The surface covered by the binder, a nanobody, comprised a helix, neighboring loops and β-strands of acetolactate synthase from Desulfobulbus. All structures and outcomes described here were computed rather than measured, with each effect resting on a prediction of the interface.

Target sequence, possibly a single domain of the enzyme: MNTAILRLTVNNHPGVMLQICGLFARRAFNLEGIFCNAIDQGATSCIWLTVDETDKLEQVIKQLAKLEDVLAIEERDDARARIQEMEALMARIA

Starting nanobody: QVQLVESGGGVVQPGRSLRLSCAASGFRFGVTGMGWYRQAPGKQRELVASIDMDGSDTNYADSVKGRFTISRDNSKNTMYLQMNSLKPEDTAVYYCAKLKLYDRRGIYDYWGQGTQVTVSS

Predicted complex (target, then binder):
């Protein structure tokens, strides 16, 4: 219940996912969910992150914004229901 | 609910100064890029100044560079525009605007109601 939905737009370069996940791991900040798809004919990727809503979240957002390949970060509480539907679908086809 | 409330507008003579304030709520102000837009009668809304989330990166329209200073106080969720050496061509409604949380491409997604600045002799 205390989670935030973030949408990142990033350059689709090798290693960008490692940088993002490493940032969370280094801060012992758990990612509850991650979905990634290429957009713009493969030039960029859309990454959906479900993260814990803590007082450290703004610090993590600032660090993500410093990554060269991160072009945009949006908070998308309006997408929560759709993210939950995707999680349920993935659980069913497993 | 996002709220951006501008204040500090008024009628002043050329060469004088005004300081605009934008009180923000309903979003994570401390990690959100902000900007000031203005719209003069019969003209399109134009970006006047922008400032990143920690205040380290600012940009200005050529027409105001050296005269206007954008700043922010994240502890008060407030952005400011110090407008010095005001000219009649600065007459406009000034709007506070926010980016989507963070956007290097400069896409703004919300504007306030605006505050009128009138510079006339």
């Amino acid at each position: 219940m205390n989670t935030a939905i973030l949408r990142l737009t990033v350059n689709n370069h090798p290693g960008v996912m490692l940088q993002i996940c490493g940032l969370f791991a280094r801060r012992a900040f758990n990612l509850e969910g991650i979905f990634c798809n290429a957009i713009d004919q493969g030039a960029t990727s859309c990454i959906w992150l479900t993260v814990d809503e803590t007082d450290k979240l703004e610090q993590v957002i600032k660090q993500l914004a410093k990554l060269e390949d991160v072009l945009a970060i949006e908070e998308r509480d309006d997408a929560r229901a759709r993210i939950q539907e995707m999680e349920a679908l993935m659980a069913r086809i497993a | 609910q996002v709220q951006l409330v501008e204040s500090g507008g008024g009628v002043v003579q050329p060469g004088r100064s005004l300081r605009l304030s934008c009180a923000a709520s309903g979003f994570r102000f401390g990690v959100t890029g902000m900007g000031w837009y203005r719209q003069a009668p019969g003209k399109q809304r134009e970006l006047v100044a922008s400032i990143d989330m920690d205040g380290s990166d600012t940009n200005y329209a050529d027409s105001v560079k050296g005269r206007f200073t954008i700043s922010r106080d994240n502890s008060k969720n407030t952005m400011y525009l110090q407008m010095n050496s005001l000219k009649p061509e600065d007459t406009a409604v000034y709007y506070c605007a926010k980016l989507k949380l963070y956007d290097r491409r400069g896409i703004y997604d919300y504007w306030g109601q605006g505050t009128q600045v009138t510079v006339s002799s």

The target's helix contributed Leu57, Glu58, Ile61, Lys62 and Ala65; its loops Glu53, Leu67, Glu68 and Val70; and its strands Ala4, Leu6 and the stretch from Leu71 to Glu75. Numbering ran sequentially along each chain and followed no antibody scheme. Every swap was made in the nanobody, on the best design so far (the incumbent). The first incumbent, the starting design, could not be placed reliably on the target.

## Variant 1

Swapping Gly30 to Ser in CDR1 left predicted affinity about the same. Serine added a small hydroxyl-bearing side chain, but neither design had a dependable pose from which to read its contacts. The starting design remained the incumbent.

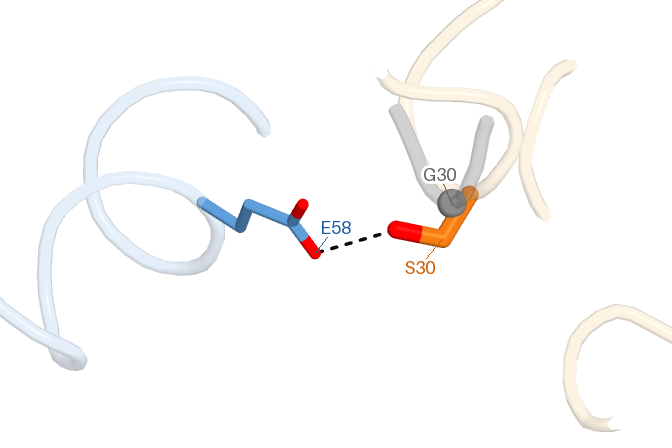
Gly30 to Ser beside target Glu58, with the old residue in gray, the new side chain in orange and the target in blue. These views use one predicted model apiece and draw its polar contacts as dashes; a bond that most other predictions lack is treated as absent in the text.

## Variant 2

Val31 to Gly, also in CDR1, was computed to be unfavorable and was dropped. The swap removed a branched hydrophobic side chain and may have loosened the loop, although with both placements uncertain, no contact could explain the loss.

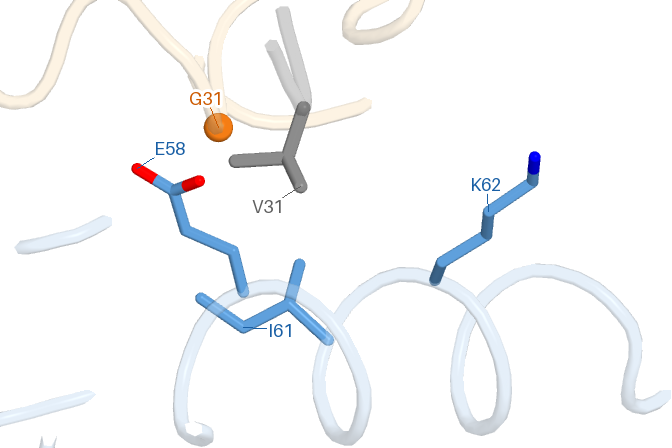
Val31 to Gly, with target Glu58, Ile61 and Lys62.

## Variant 3

Tyr102 to Arg and Asp103 to Phe, made together in CDR3, weakened the modelled interaction. The pair made the loop more positive and shifted its aromatic ring along by one position. The binding mode stayed unresolved, and the effects of the two swaps could not be separated.

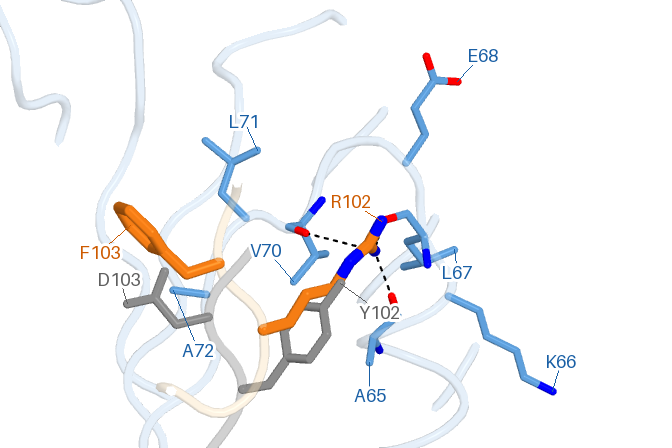
Tyr102 to Arg and Asp103 to Phe, with target residues including Ala65, Glu68, Leu71 and Ala72.

## Variant 4

With Tyr102 to Phe, predicted affinity was essentially unchanged. This variant did adopt a defined pose: the ring lay against target Ala65, Val70, Leu71, Ala72 and Ile73, and its backbone hydrogen-bonded to that of Ile73. Although these nonpolar neighbors suited an aromatic ring, the swap offered no computed advantage and was not kept.

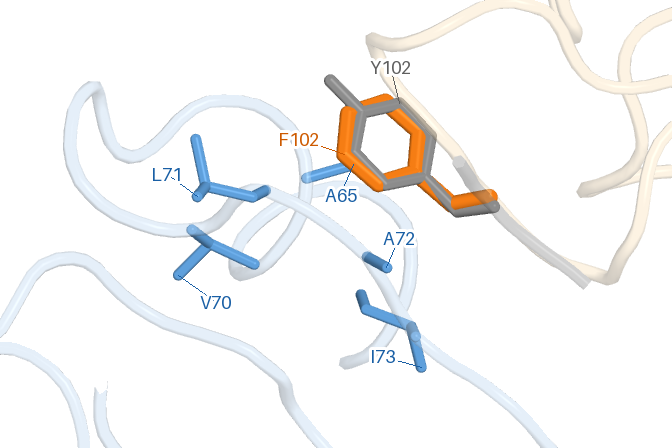
Tyr102 to Phe among target Ala65 and Val70 through Ile73.

## Variant 5

Lys100 to Pro in CDR3 produced a large predicted gain. Where the incumbent had lacked a reliable pose, Pro100 now rested against target Glu74. Proline restricts the backbone, so it may have held the following residues in a shape suited to pairing with the target strand. This variant became the incumbent.

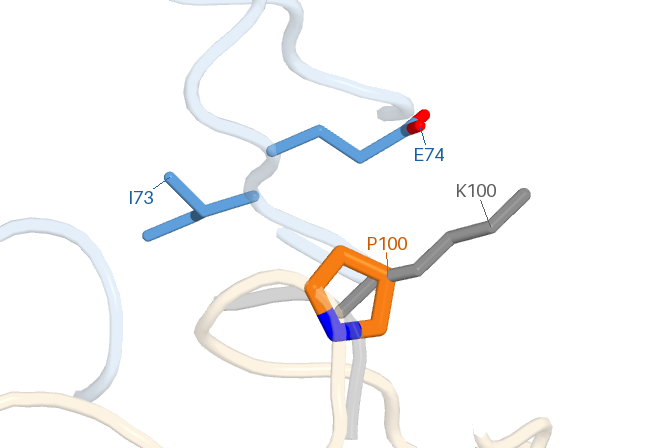
Lys100 to Pro next to target Ile73 and Glu74.

## Variant 6

After the swap of Val31 to Arg, the modelled interaction became much weaker. Valine had nestled against Glu58, Ile61 and Lys62 of the target helix, whereas the variant could not be placed with confidence. Together with the earlier glycine result, this suggested a preference for a compact hydrophobic side chain.

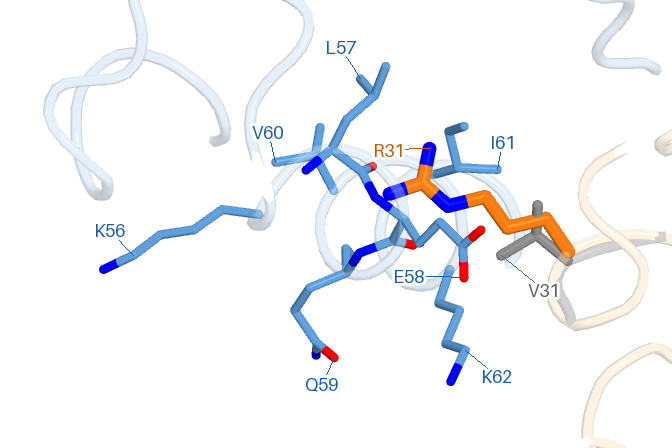
Val31 to Arg laid onto the incumbent's pose, with target Lys56 through Lys62.

## Variant 7

Combining Met53 to Glu in CDR2 with Asp103 to Phe sharply decreased predicted affinity. Met53 had touched target Lys62 and Asp103 target Ala72, but no dependable pose survived. Glutamate might have paired with the lysine; any such benefit was apparently outweighed by the loss of methionine's packing, the change at 103, or both.

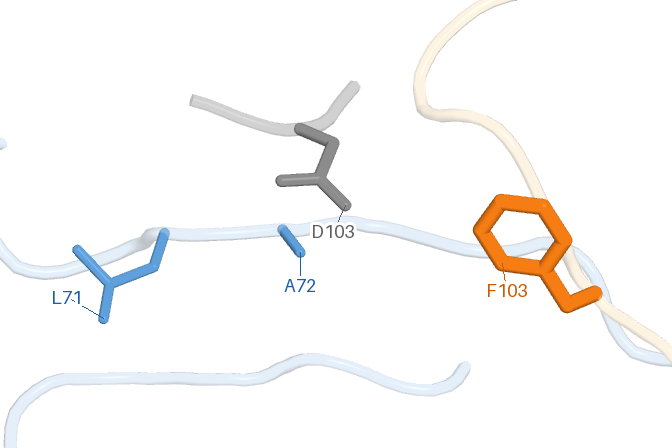
Asp103 to Phe overlaid on the incumbent's pose, near target Leu71 and Ala72.

## Variant 8

The variant carrying Tyr102 to Asn was expected to be a far weaker binder. Tyrosine had covered target Ala65, Leu71, Ala72 and Ile73 while forming a main-chain hydrogen bond with Ile73. With asparagine the placement became uncertain, probably because a short polar amide could not cover this nonpolar patch as tyrosine or phenylalanine had.

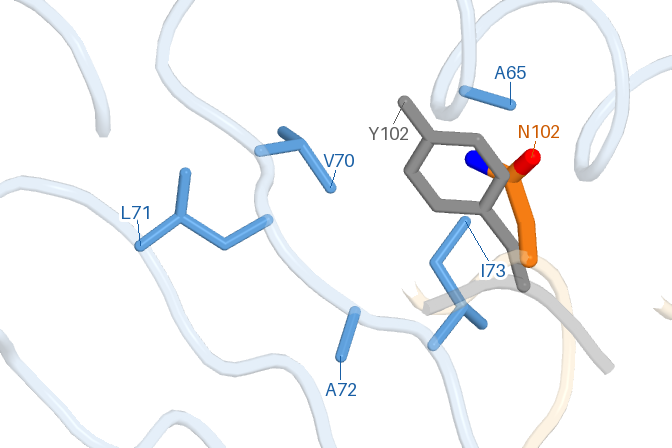
Tyr102 to Asn, with target Ala65 and Val70 through Ile73.

## Variant 9

Leu101 to Lys with Asp103 to Glu, both in CDR3, gave a large predicted loss. Lys101 kept the backbone hydrogen bond to target Ile73 but lost leucine's packing against Ile61, Ile73 and Glu74, and Glu103 gave up the contact with Ala72. Elsewhere, binder Arg28 stopped packing against target Glu75, and binder Arg104 lost its hydrogen bonds to the Leu67 and Val70 backbones. Backbone pairing alone therefore seemed insufficient, although neither swap was isolated.

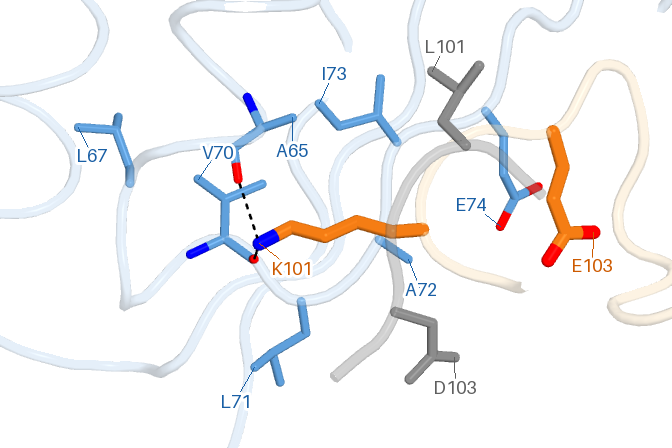
Leu101 to Lys and Asp103 to Glu, with the incumbent laid onto the new pose near target Val70 through Glu74.

## Variant 10

Changing Arg28 to Ser in CDR1 was computed to be highly unfavorable. Arginine had formed salt bridges with target Glu53 and Glu75 and leaned against the latter. Serine had neither the charge nor the reach for that acidic pair, a likely reason why the variant found no settled position.

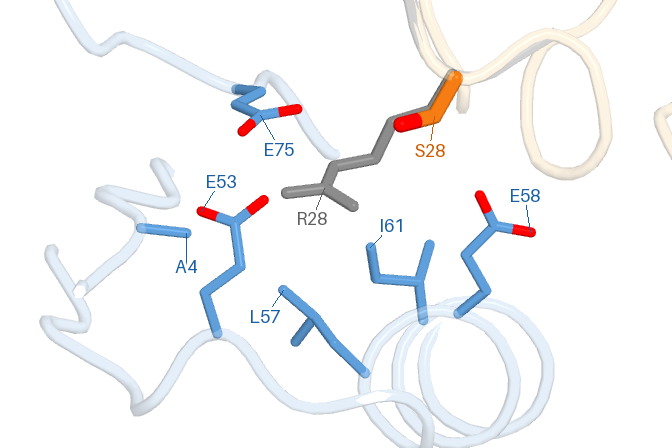
Arg28 to Ser laid onto the incumbent's pose, with target residues including Glu53 and Glu75.

## Variant 11

When Gly30 to Ser was paired with Asp103 to Ser, predicted affinity fell steeply. Gly30 had only grazed target Glu58 and Lys62, while Asp103 had sat against Ala72; the variant had no reliable pose. Ser30 had been neutral earlier, which cast suspicion on position 103, but that comparison had involved a poorly placed design.

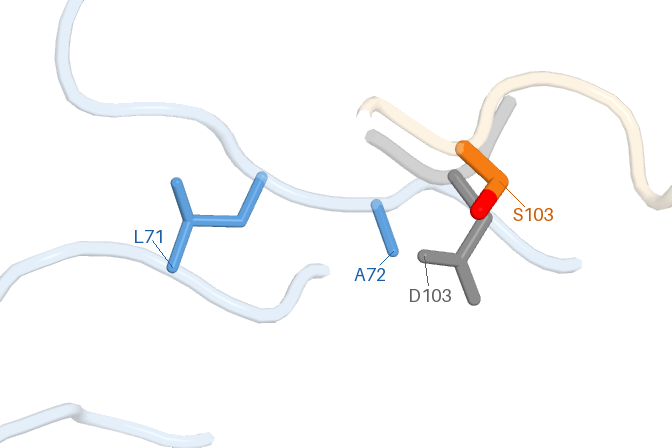
Asp103 to Ser beside target Leu71 and Ala72.

## Variant 12

Gly30 to His together with Pro100 to Lys made the modelled interaction much weaker. His30 packed against and hydrogen-bonded to target Glu58, and Lys100 retained the Glu74 contact while adding a salt bridge. Binder Tyr102 gained a hydrogen bond to the target backbone at Ala65, and binder Arg104 lost one at Glu68. These mostly added contacts did not explain the outcome. Losing proline's rigidity was a plausible cause, given variant 5, though histidine may have contributed.

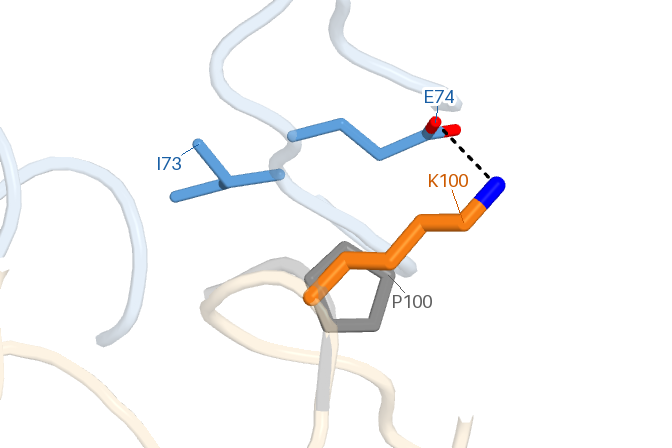
Pro100 to Lys, with target Ile73 and Glu74.

## Variant 13

On its own, Asp103 to Ser caused a large predicted loss. The pose again became uncertain, so this swap could by itself have accounted for variant 11. Aspartate's modest contact with target Ala72 hardly explained such an effect; it may instead have supported the shape of CDR3.

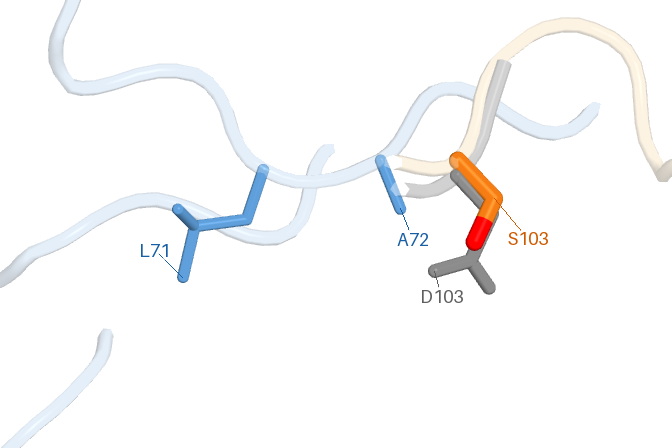
The single swap Asp103 to Ser, with target Leu71 and Ala72.

## Variant 14

Arg104 to Pro in CDR3 greatly decreased predicted affinity. Arginine had hydrogen-bonded to the target backbone at Leu67, Glu68 and Val70, lain against Glu68 and Leu71, and paired its main chain with Leu71. Proline lacks both a backbone NH and side-chain donors, which probably explained why no convincing pose remained.

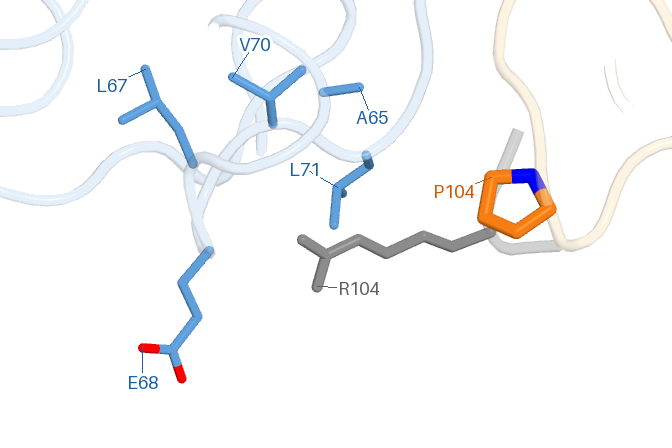
Arg104 to Pro near target Leu67, Glu68, Val70 and Leu71.

## Variant 15

Arg104 to Lys increased predicted affinity. Lysine preserved the packing and main-chain pairing with target Leu71 and the hydrogen bond to the Glu68 backbone, while giving up those to Leu67 and Val70. Binder Tyr102 gained a hydrogen bond to the backbone of target Ala65, so the slimmer cation may have let the loop seat more comfortably. Lys104 joined Pro100 in the new incumbent.

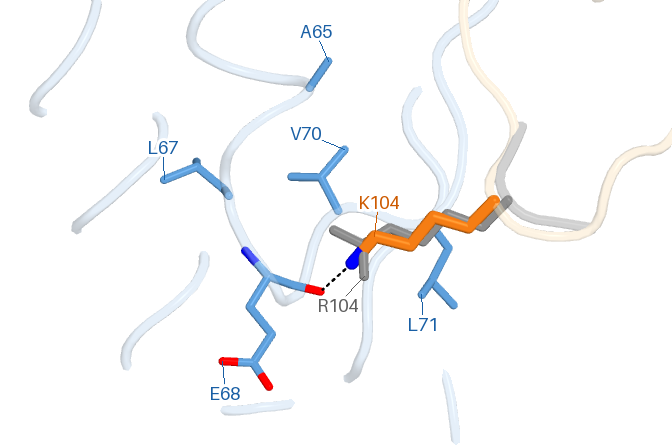
Arg104 to Lys near target Ala65, Leu67, Glu68, Val70 and Leu71.

## Variant 16

The swap of Leu101 to Asp was computed to be strongly unfavorable. Leucine had contacted target Ile61, Ile73 and Glu74 and made a backbone hydrogen bond with Ile73; the variant could not be positioned reliably. A carboxylate was presumably costly to bury beside isoleucines and a glutamate, consistent with the packing lost when lysine occupied this position.

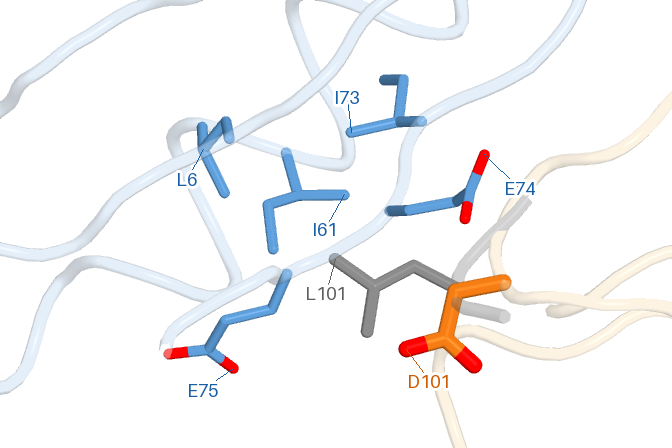
Leu101 to Asp, with target Leu6, Ile61 and Ile73 through Glu75.

## Variant 17

With Gly30 to Asn in CDR1 and Gly106 to Leu in CDR3, the modelled interaction grew stronger. Asn30 hydrogen-bonded to target Glu58, which glycine had merely brushed, while position 106 made no persistent target contact before or after. The new bond may have helped, as may reduced loop flexibility, but neither swap could be credited alone. Both were carried forward.

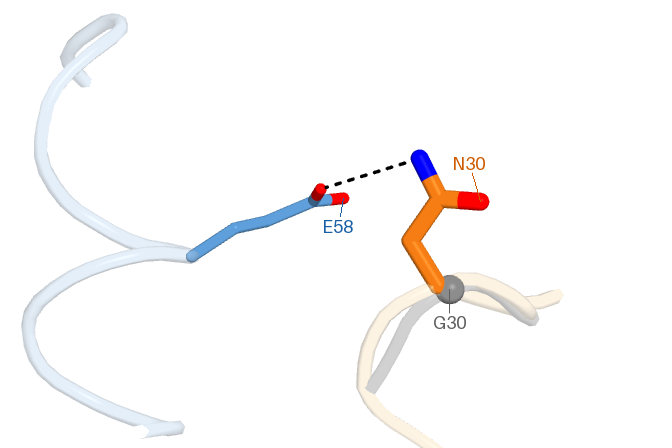
Gly30 to Asn beside target Glu58.

## Variant 18

Arg28 to Phe plus Leu101 to Trp yielded a design expected to be a much weaker binder. Arg28 had bridged target Glu53 and Glu75, and Leu101 had fitted against Ile61 and Ile73; the variant's placement was uncertain. Phenylalanine could not form salt bridges and tryptophan may have been too bulky, so either could have been responsible.

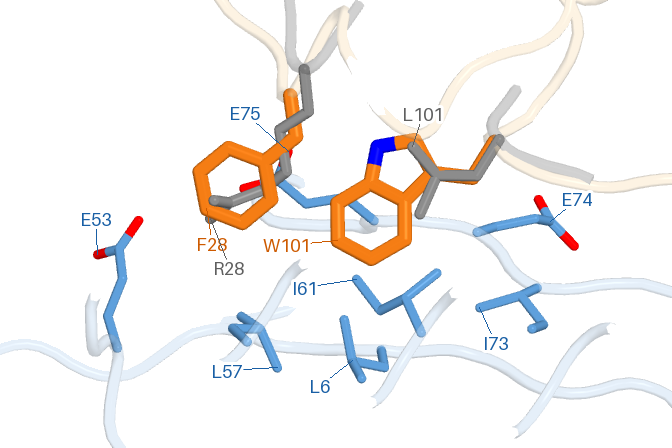
Leu101 to Trp and Arg28 to Phe, with target residues including Glu53, Ile61, Ile73 and Glu75.

## The resulting design

Variant 17 was the best overall, carrying Gly30 to Asn, Lys100 to Pro, Arg104 to Lys and Gly106 to Leu. Its interface was modelled with confidence, and it was expected to be a far stronger binder than the starting nanobody.

Final sequence: QVQLVESGGGVVQPGRSLRLSCAASGFRFNVTGMGWYRQAPGKQRELVASIDMDGSDTNYADSVKGRFTISRDNSKNTMYLQMNSLKPEDTAVYYCAKLPLYDKRLIYDYWGQGTQVTVSS

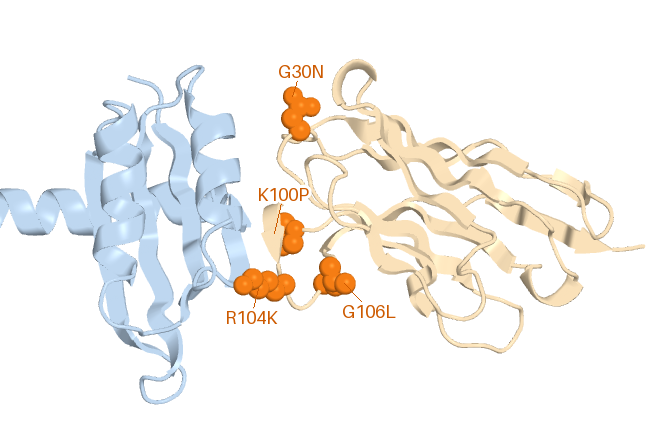
The final complex, with the target in pale blue, the binder in pale orange and the side chains that differ from the start as orange spheres.

## What the target favored

The predictions favored a CDR3 that paired its backbone with target Leu71 and Ile73 and covered the nonpolar surface between strand and helix. On the binder, this meant proline at 100, a medium-sized aliphatic residue at 101, an aromatic ring at 102, aspartate at 103, and lysine in preference to arginine at 104. Around this core, the favored design placed a long cation at 28 by target Glu53 and Glu75, and a compact hydrophobic residue at 31 and methionine at 53 against the helix, though Met53 was never varied alone. Asn30 and Leu106 were supported only as a pair.

The predictions argued against glycine or arginine at 31, a small polar residue at 102, proline at 104, and serine at 28 or 103. Every variant that replaced Asp103, put charge or extra bulk at 101, or restored Lys100 also brought a predicted loss, though several carried a second swap. Extra contacts alone did not ensure a predicted gain; close packing and a suitably shaped CDR3 appeared to matter more.